An antibody Fv against a halobacterial MarR family regulator

The surface covered by this Fv took in a helix, the neighbouring strands, the start of another helix and a loop near the C-terminus of its target, a MarR family transcriptional regulator from Halobacteria. All structures and binding effects described here were predicted by a model, and experiments might show something different.

Target sequence: MRKSGKWMVLLDERILELFVESDEDYMSVSEIAEHPRIPYSSQYVGQRSRKLANHGLLYAVGNGMYTLTDEGEAYLKGEYNAAENGNAEVSTSEDAGETQDEA

Starting Fv: VH: EVQLQESGPGLVKPSQSLSLTCTVTGYSITDDQWWNWLRQLPGNKLEWMGYITSSGFTYYNPSLKRRISITRDTSKNQFFLQLNSVTTEDTATYYCARLDVLETMSLDYWGQGTSVTVSS VL: DIQMTQTTSSLSASLGDRVTISCRASQDVINVLNWYQQKPDGTVKLLIYYASSLHSGVPSRFSGSGSGTDYSLTISNLDQDDIATYFCQQNIQRTPTFGGGTKLEIK

Folding the sequences together gives this model.
């Protein structure tokens, strides 16, 4: 059902799911990394959280905290295609894949 | 040092489109930061218009959503604003700015601003 | 949207004075609150981020404080270079909003 982008990894799914399961609107990278279902370092969770925000599925509010966007919630429901972001380019060069292919 | 510079026409007729360019030097627009357009309306009213992220994802102020488009040309290190169907209410000073998404979550570099008048 | 209110639209003070500029949010912004300085020529600089963190290169006579819905910018030892309009801004929502600004003048 979910339409993932090539840039996505399994940890991204687990991070997004925590926001839907949580009663908290905001979570820090530390809080995410401490969750029993997240067997990764806070450094790696931080890298993926930034990647999710760059693709519009999370929003970074500062001090290492994030919140789920409408796009992130829609992605989890299979209502958003995460493979389609990065299409706001006006012109393309040899490095167009680098701006859209960061997974 | 990061610098941003707005450019474009200072006068636009009602019902036409407003098009502005932000030229960025000292930082690649495909690196981690997000690139924003803002405007200052009469009475010191600052309004955030939208951004384009390092990955090319765009998000717009809901008040402008049907009229605004933000795009970029990574080969020229530029990003662009297009605002369609302008009226005299779109007369403002327009700014481009960088949102630092790694530490401050704030607009840490701004262009000088460019004045745009919508008039017949 | 979260409304940001700066009830004082202008202030007049003397060189060397200490002034405090207030900002109120319509709801809790959990310290995700920035301060900007706009000079008379229209140039804008970041001063304070996350309510109280000083941006690189900003003089230590600037400070930010507050929590919840109530925030302040304090400028100590006012200098001629401080003639500007000061804006607060929340960034807790994807549509950030600004206060109406407080214009500071030196007598």
């Amino acid at each position: 059902m979910r339409k993932s982008g090539k840039w996505m990894v399994l940890l991204d799914e687990r991070i997004l799911e925590l926001f839907v399961e949580s009663d908290e609107d905001y979570m820090s990278v530390s809080e995410i990394a401490e969750h029993p279902r997240i067997p990764y370092s806070s450094q790696y969770v931080g890298q993926r959280s930034r990647k999710l925000a760059n693709h519009g599925l999370l929003y970074a509010v500062g001090n290492g905290m994030y919140t789920l966007t409408d796009e992130g919630e829609a992605y989890l429901k299979g209502e958003y295609n995460a493979a389609e972001n990065g299409n706001a380019e006006v012109s393309t060069s040899e490095d167009a894949g680098e701006t859209q292919d960061e997974a | 040092e990061v610098q941003l510079q707005e450019s474009g026409p200072g006068l636009v007729k009602p019902s036409q489109s407003l098009s502005l360019t932000c030229t960025v030097t000292g930082y690649s627009i495909t690196d981690d930061q997000w690139w924003n357009w803002l405007r200052q309306l009469p009475g010191n009213k600052l309004e955030w218009m939208g951004y384009i992220t390092s990955s090319g994802f765009t998000y717009y102020n809901p008040s402008l959503k049907r009229r605004i488009s933000i795009t970029r040309d990574t080969s020229k290190n530029q990003f662009f604003l297009q605002l369609n169907s302008v009226t005299t209410e779109d007369t403002a000073t327009y700014y481009c700015a960088r949102l630092d998404v790694l530490e401050t979550m704030s607009l840490d570099y701004w262009g000088q601003g460019t004045s745009v008048t919508v008039s017949s | 949207d979260i409304q940001m209110t700066q009830t004082t639209s202008s202030l007049s003070a003397s060189l060397g004075d200490r002034v405090t500029i207030s900002c109120r949010a319509s709801q809790d912004v959990i310290n995700v609150l920035n301060w900007y300085q706009q000079k008379p020529d229209g140039t804008v600089k970041l001063l304070i981020y996350y309510a109280s963190s000083l941006h690189s290169g900003v003089p230590s006579r600037f400070s930010g404080s507050g929590s919840g819905t109530d925030y302040s910018l304090t400028i100590s030892n006012l200098d001629q270079d401080d003639i500007a309009t000061y804006f607060c801004q929340q960034n807790i929502q994807r549509t950030p909003t600004f206060g109406g600004g407080t214009k500071l003048e030196i007598k």

Numbering runs sequentially along each chain. Binder residues are marked heavy or light, and all others belong to the target.

At the start, heavy W34, T53, S54 and S55 surrounded target N54, while heavy F57 lay against target H55, G56 and E71. Heavy M105 covered the target strand from A60 to G62. Light CDR3 gathered around target Y59, with light R94 forming a salt bridge to E71. In the framework, heavy R72 paired its backbone with target A88 and V90 and its charge with E89.

Round 1 combined heavy S54P, heavy T58I and light I30R, which together were predicted to stabilize the complex. The proline traded a hydrogen bond to target N54 for packing, and heavy S55 gained a bond to the N54 backbone. Heavy I58 settled against target A88, which threonine had only grazed, a reasonable pairing of nonpolar groups. Light R30 lay against target Y26 as isoleucine had. No single change could be credited, and all three passed into the running best.

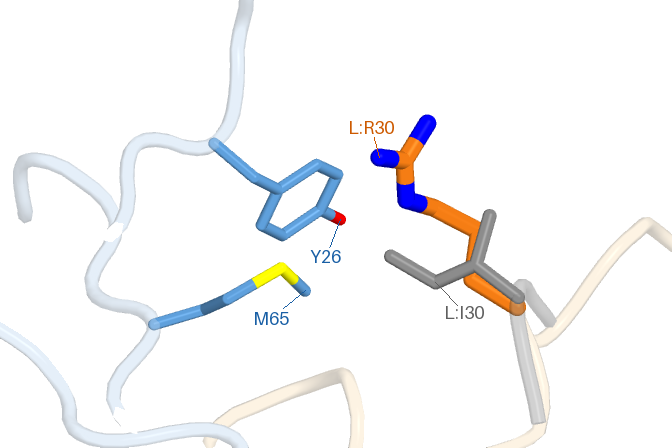
Light I30R beside target Y26 and M65, with the old side chain gray, the new one orange and target residues blue. Each close-up shows one of several predicted models, with close polar atoms joined by dashes; the discussion ignores those that don't recur across predictions.

Round 2 tried heavy F57I, heavy I58T and light I92L, a set predicted to be severely damaging. It removed the ring lying across target H55, G56 and E71 and undid the isoleucine at A88. Lost packing was a plausible cause, but the variant could not be placed reliably enough to tell. The running best stood.

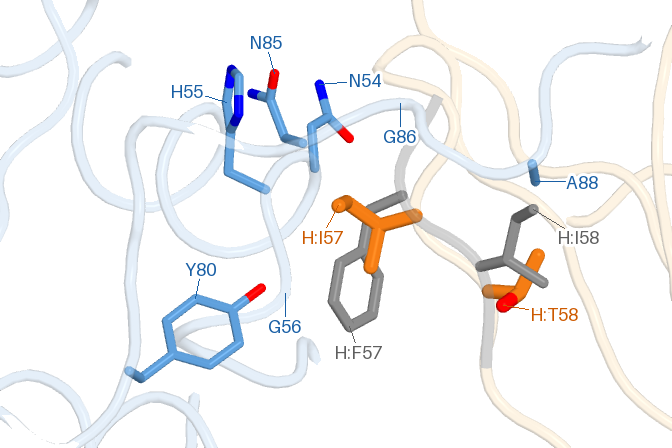
Heavy F57I and I58T near target H55, G56 and A88.

In round 3, heavy F57Y alone was predicted to destabilize the complex and was dropped. The ring still rested on target H55 and G56, but packing against E71 gave way to a hydrogen bond. A hydroxyl and a carboxylate must both shed water to meet, and the new bond may not have repaid that cost.

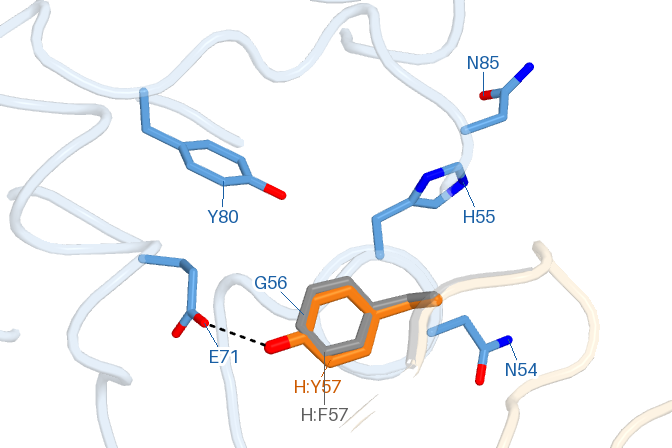
Heavy F57Y with target H55, G56 and E71.

Round 4 brought heavy L102V, light R30I and light I92F, and the predicted effect was damaging. The shorter valine no longer reached target R50, and light F92 lay against V61 where isoleucine had met Y26. Light I30 kept its contact with Y26. New contacts from heavy I52 to target A88 and from the light N91 backbone to target Y59 apparently did not compensate, and none of the changes was kept.

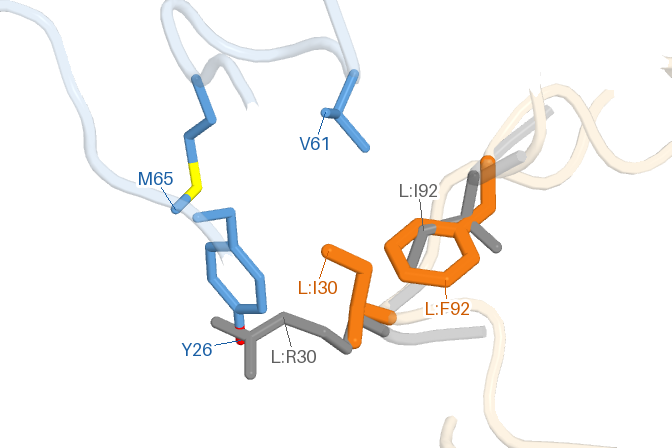
Light I92F and R30I among target Y26, V61 and M65.

Round 5 made one change, light Q93R, which was predicted to stabilize the complex greatly. The contacts did not explain why: both residues bonded to target Y59 through the backbone, and heavy F80 lost its packing on V90. The target is acidic overall, so the added positive charge may have helped at longer range. Light R93 joined the running best.

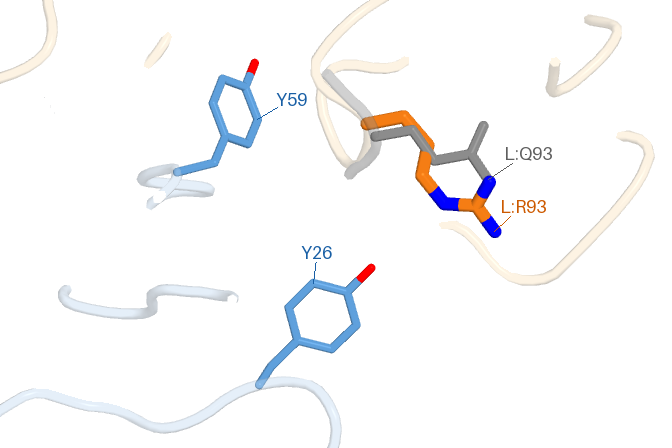
Light Q93R beside target Y26 and Y59.

Heavy D32Y, in round 6, was predicted to be highly damaging and was set aside. Aspartate and tyrosine each only brushed target N54, leaving no obvious cause at the interface. Removing a negative charge was evidently no guarantee of a better prediction against this acidic target.

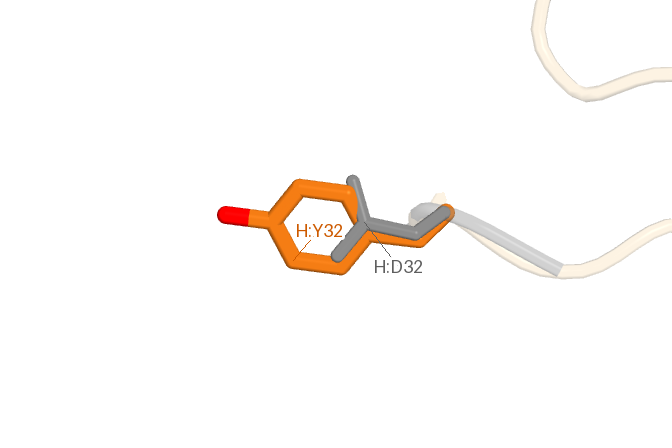
Heavy D32Y, with no target residue near enough to be drawn.

Round 7 introduced heavy L102R, and the prediction was a much less stable complex. In the running best, the leucine now made only glancing contact with target R50, and arginine did the same. Bringing two positive charges together may have been the problem. A new bond from the heavy S55 backbone to target N85 did not rescue the variant, so leucine stayed.

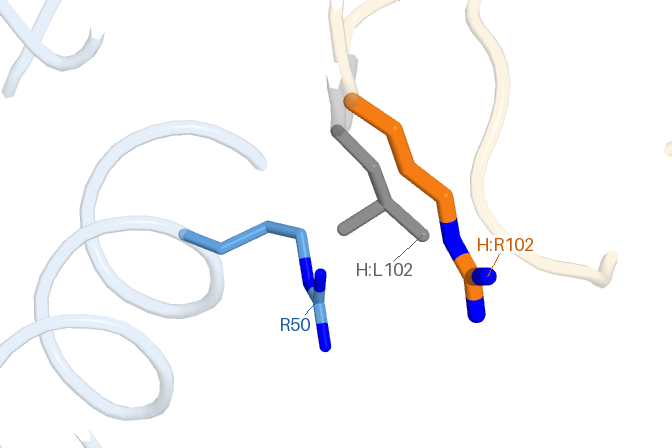
Heavy L102R next to target R50.

For round 8, heavy F57Y came with light R30H and light I92F, and the trio was predicted to destabilize the complex sharply. No dependable binding geometry emerged. The replaced residues had covered two patches, one at target H55, G56 and E71 and one at Y26 and V61, and disturbing either could have mattered. All three changes were discarded.

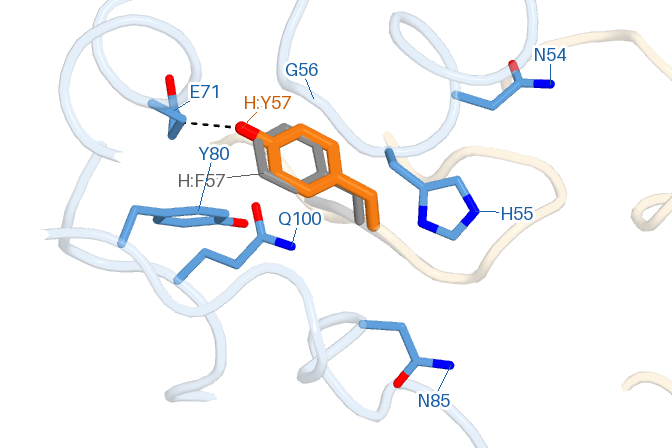
Heavy F57Y amid target H55, G56, E71 and Y80.

Round 9 tested heavy Y59W, which was predicted to be very damaging. The tyrosine had made no consistent contact with the target. Tryptophan just reached E71, and the Fv shifted on the surface, suggesting that the larger ring disturbed the fit while adding little of its own. The running best kept tyrosine.

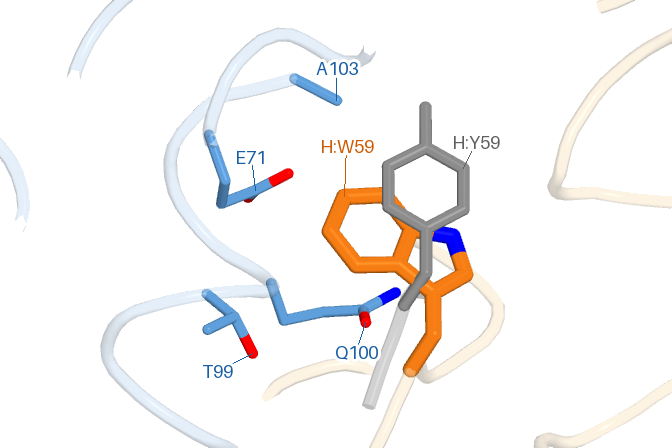
Heavy Y59W with target E71, T99, Q100 and A103.

Heavy Y51R, S55G and Y59P made up round 10 and were predicted to destabilize the complex. Glycine gave up the serine's bond to the target N54 backbone and most of its contact with N54 and H55. Heavy R51 skimmed target Y59 as its predecessor had, heavy P59 made no lasting contact, and heavy F80 regained V90. The serine was the clearest loss, though glycine and proline could also have altered the loop's shape. The set was not retained.

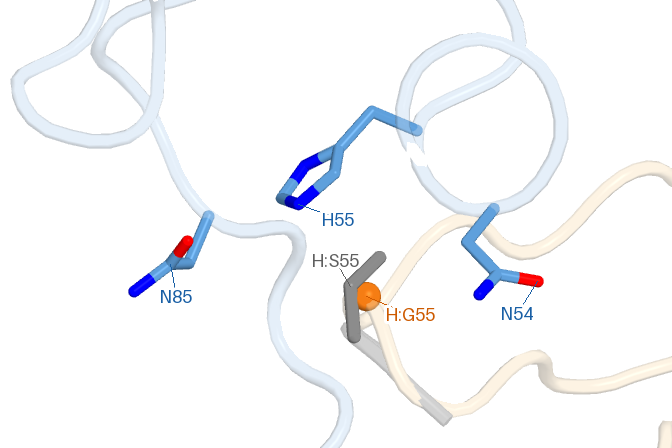
Heavy S55G beside target N54, H55 and N85.

In round 11, heavy T53S, heavy Y59H and light R94K were predicted to do severe damage and were rejected. The new contacts could not be read because the placement was uncertain. Heavy T53 had both bonded to and packed against target N54, while light R94 had spanned target Y59, T69 and E71. Serine lacks the methyl group and lysine the flat guanidinium, so even these conservative changes may have cost useful contact.

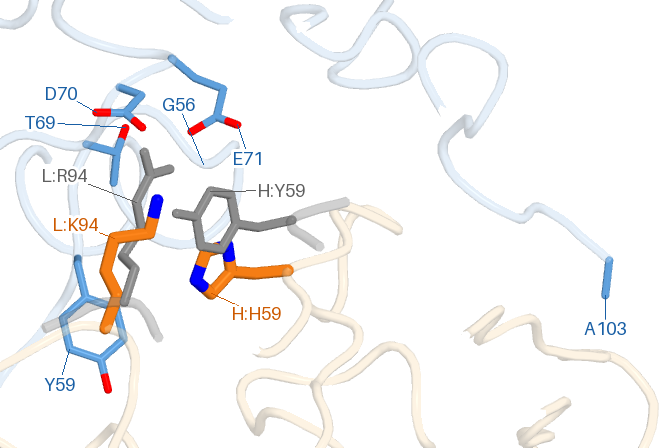
Light R94K and heavy Y59H near target Y59, T69 and E71.

Round 12 put together heavy P54L, heavy S55I and light I92L, with a large predicted loss of stability. Both new heavy residues still touched target N54, but isoleucine could not supply the serine's hydrogen bond. Light L92 held target Y26 and let go of V61. The Fv moved, separating heavy F57 from E71 and heavy I58 from A88, perhaps because the loop had too little room for the extra bulk. The running best was unchanged.

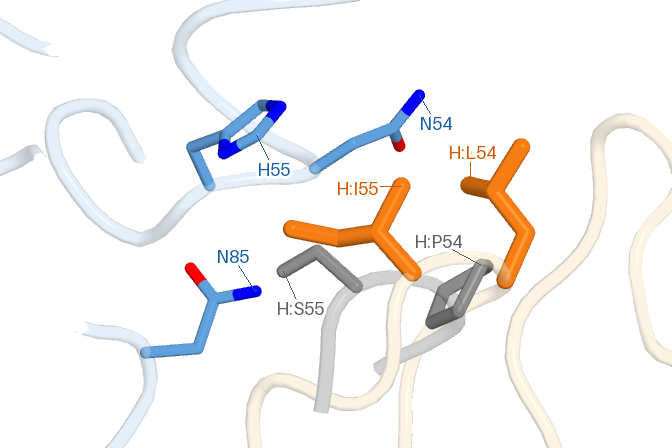
Heavy S55I and P54L with target N54, H55 and N85.

Round 13 combined heavy F57Y, heavy L102F and light R93M and was predicted to be strongly damaging. There was no trustworthy arrangement to inspect. Methionine could in principle keep the backbone bond to target Y59, but it removed the charge gained in round 5. The hydroxyl near E71 or the new ring near R50 could also have contributed, and nothing was carried forward.

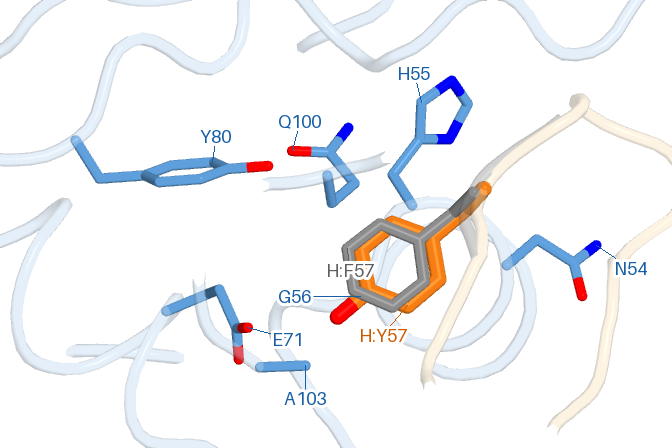
Heavy F57Y, overlaid on the earlier design's pose, near target H55, G56 and E71.

Round 14 returned to heavy F57Y alone, now with light R93 present, and it was predicted to destabilize the complex greatly. Tyrosine again exchanged packing on target E71 for a hydrogen bond. This time the Fv also shifted, and heavy I58 came away from A88. Phenylalanine stayed, with both isolated comparisons suggesting that the site suited a ring without a polar tip.

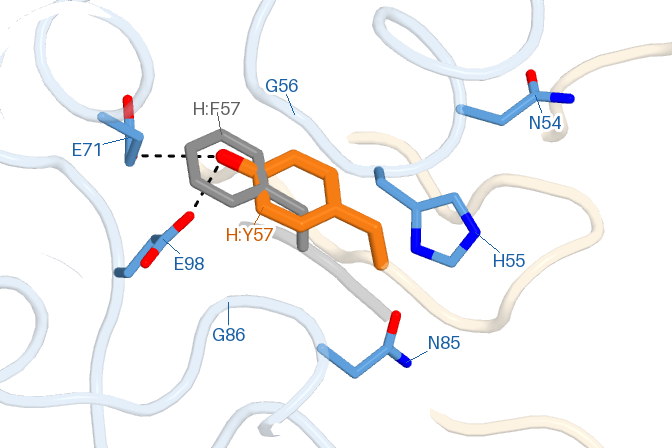
Heavy F57Y alongside target H55, G56, E71 and N85.

In round 15, heavy G56H was predicted to be damaging and was not adopted. Glycine had lightly touched target G86 and A88, whereas histidine grazed N85 and E102. Heavy S55 switched its hydrogen bond from the target N54 backbone to H55, and heavy I58 lost A88. Glycine permits backbone angles that other residues resist, so a side chain here may have reshaped the turn.

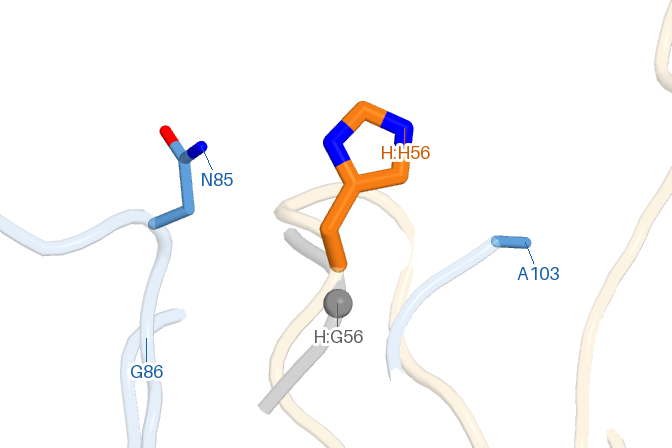
Heavy G56H near target N85, G86 and A103.

The best design overall was the one from round 5, carrying heavy S54P, heavy T58I, light I30R and light Q93R. Its interface was modelled with confidence, and its complex was predicted to be far more stable than the starting one.

Final Fv: VH: EVQLQESGPGLVKPSQSLSLTCTVTGYSITDDQWWNWLRQLPGNKLEWMGYITPSGFIYYNPSLKRRISITRDTSKNQFFLQLNSVTTEDTATYYCARLDVLETMSLDYWGQGTSVTVSS VL: DIQMTQTTSSLSASLGDRVTISCRASQDVRNVLNWYQQKPDGTVKLLIYYASSLHSGVPSRFSGSGSGTDYSLTISNLDQDDIATYFCQQNIRRTPTFGGGTKLEIK

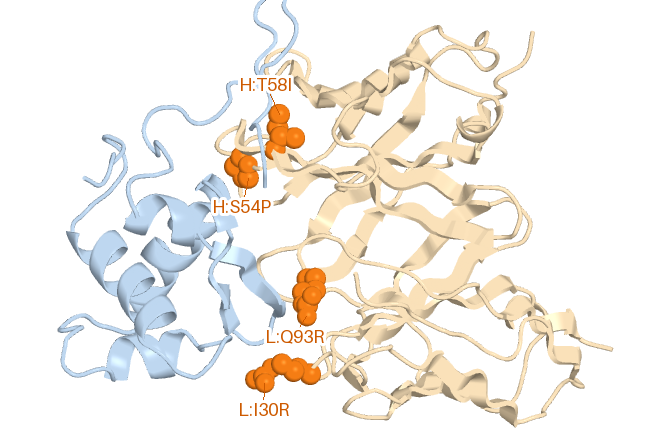
The whole final complex, with the target pale blue, the binder pale orange and side chains that differ from the start as orange spheres.

Taken together, the predictions favored a compact heavy CDR2 around target N54 and H55, with hydroxyls at heavy T53 and S55, glycine at heavy 56 and phenylalanine at heavy 57. They also favored arginine at light 93, the only gain traced to a single change. Heavy P54, heavy I58 and light R30 were predicted to be advantageous as a group. The rest of the interface rested on aromatic heavy W34, nonpolar heavy M105 along the strand, light I92 between target Y26 and V61, and salt bridges from light R94 to E71 and heavy R72 to E89, although none of these was varied alone. The predictions argued against a hydroxyl on heavy F57, extra bulk in heavy CDR2, tyrosine at heavy 32 and arginine at heavy 102, facing target R50.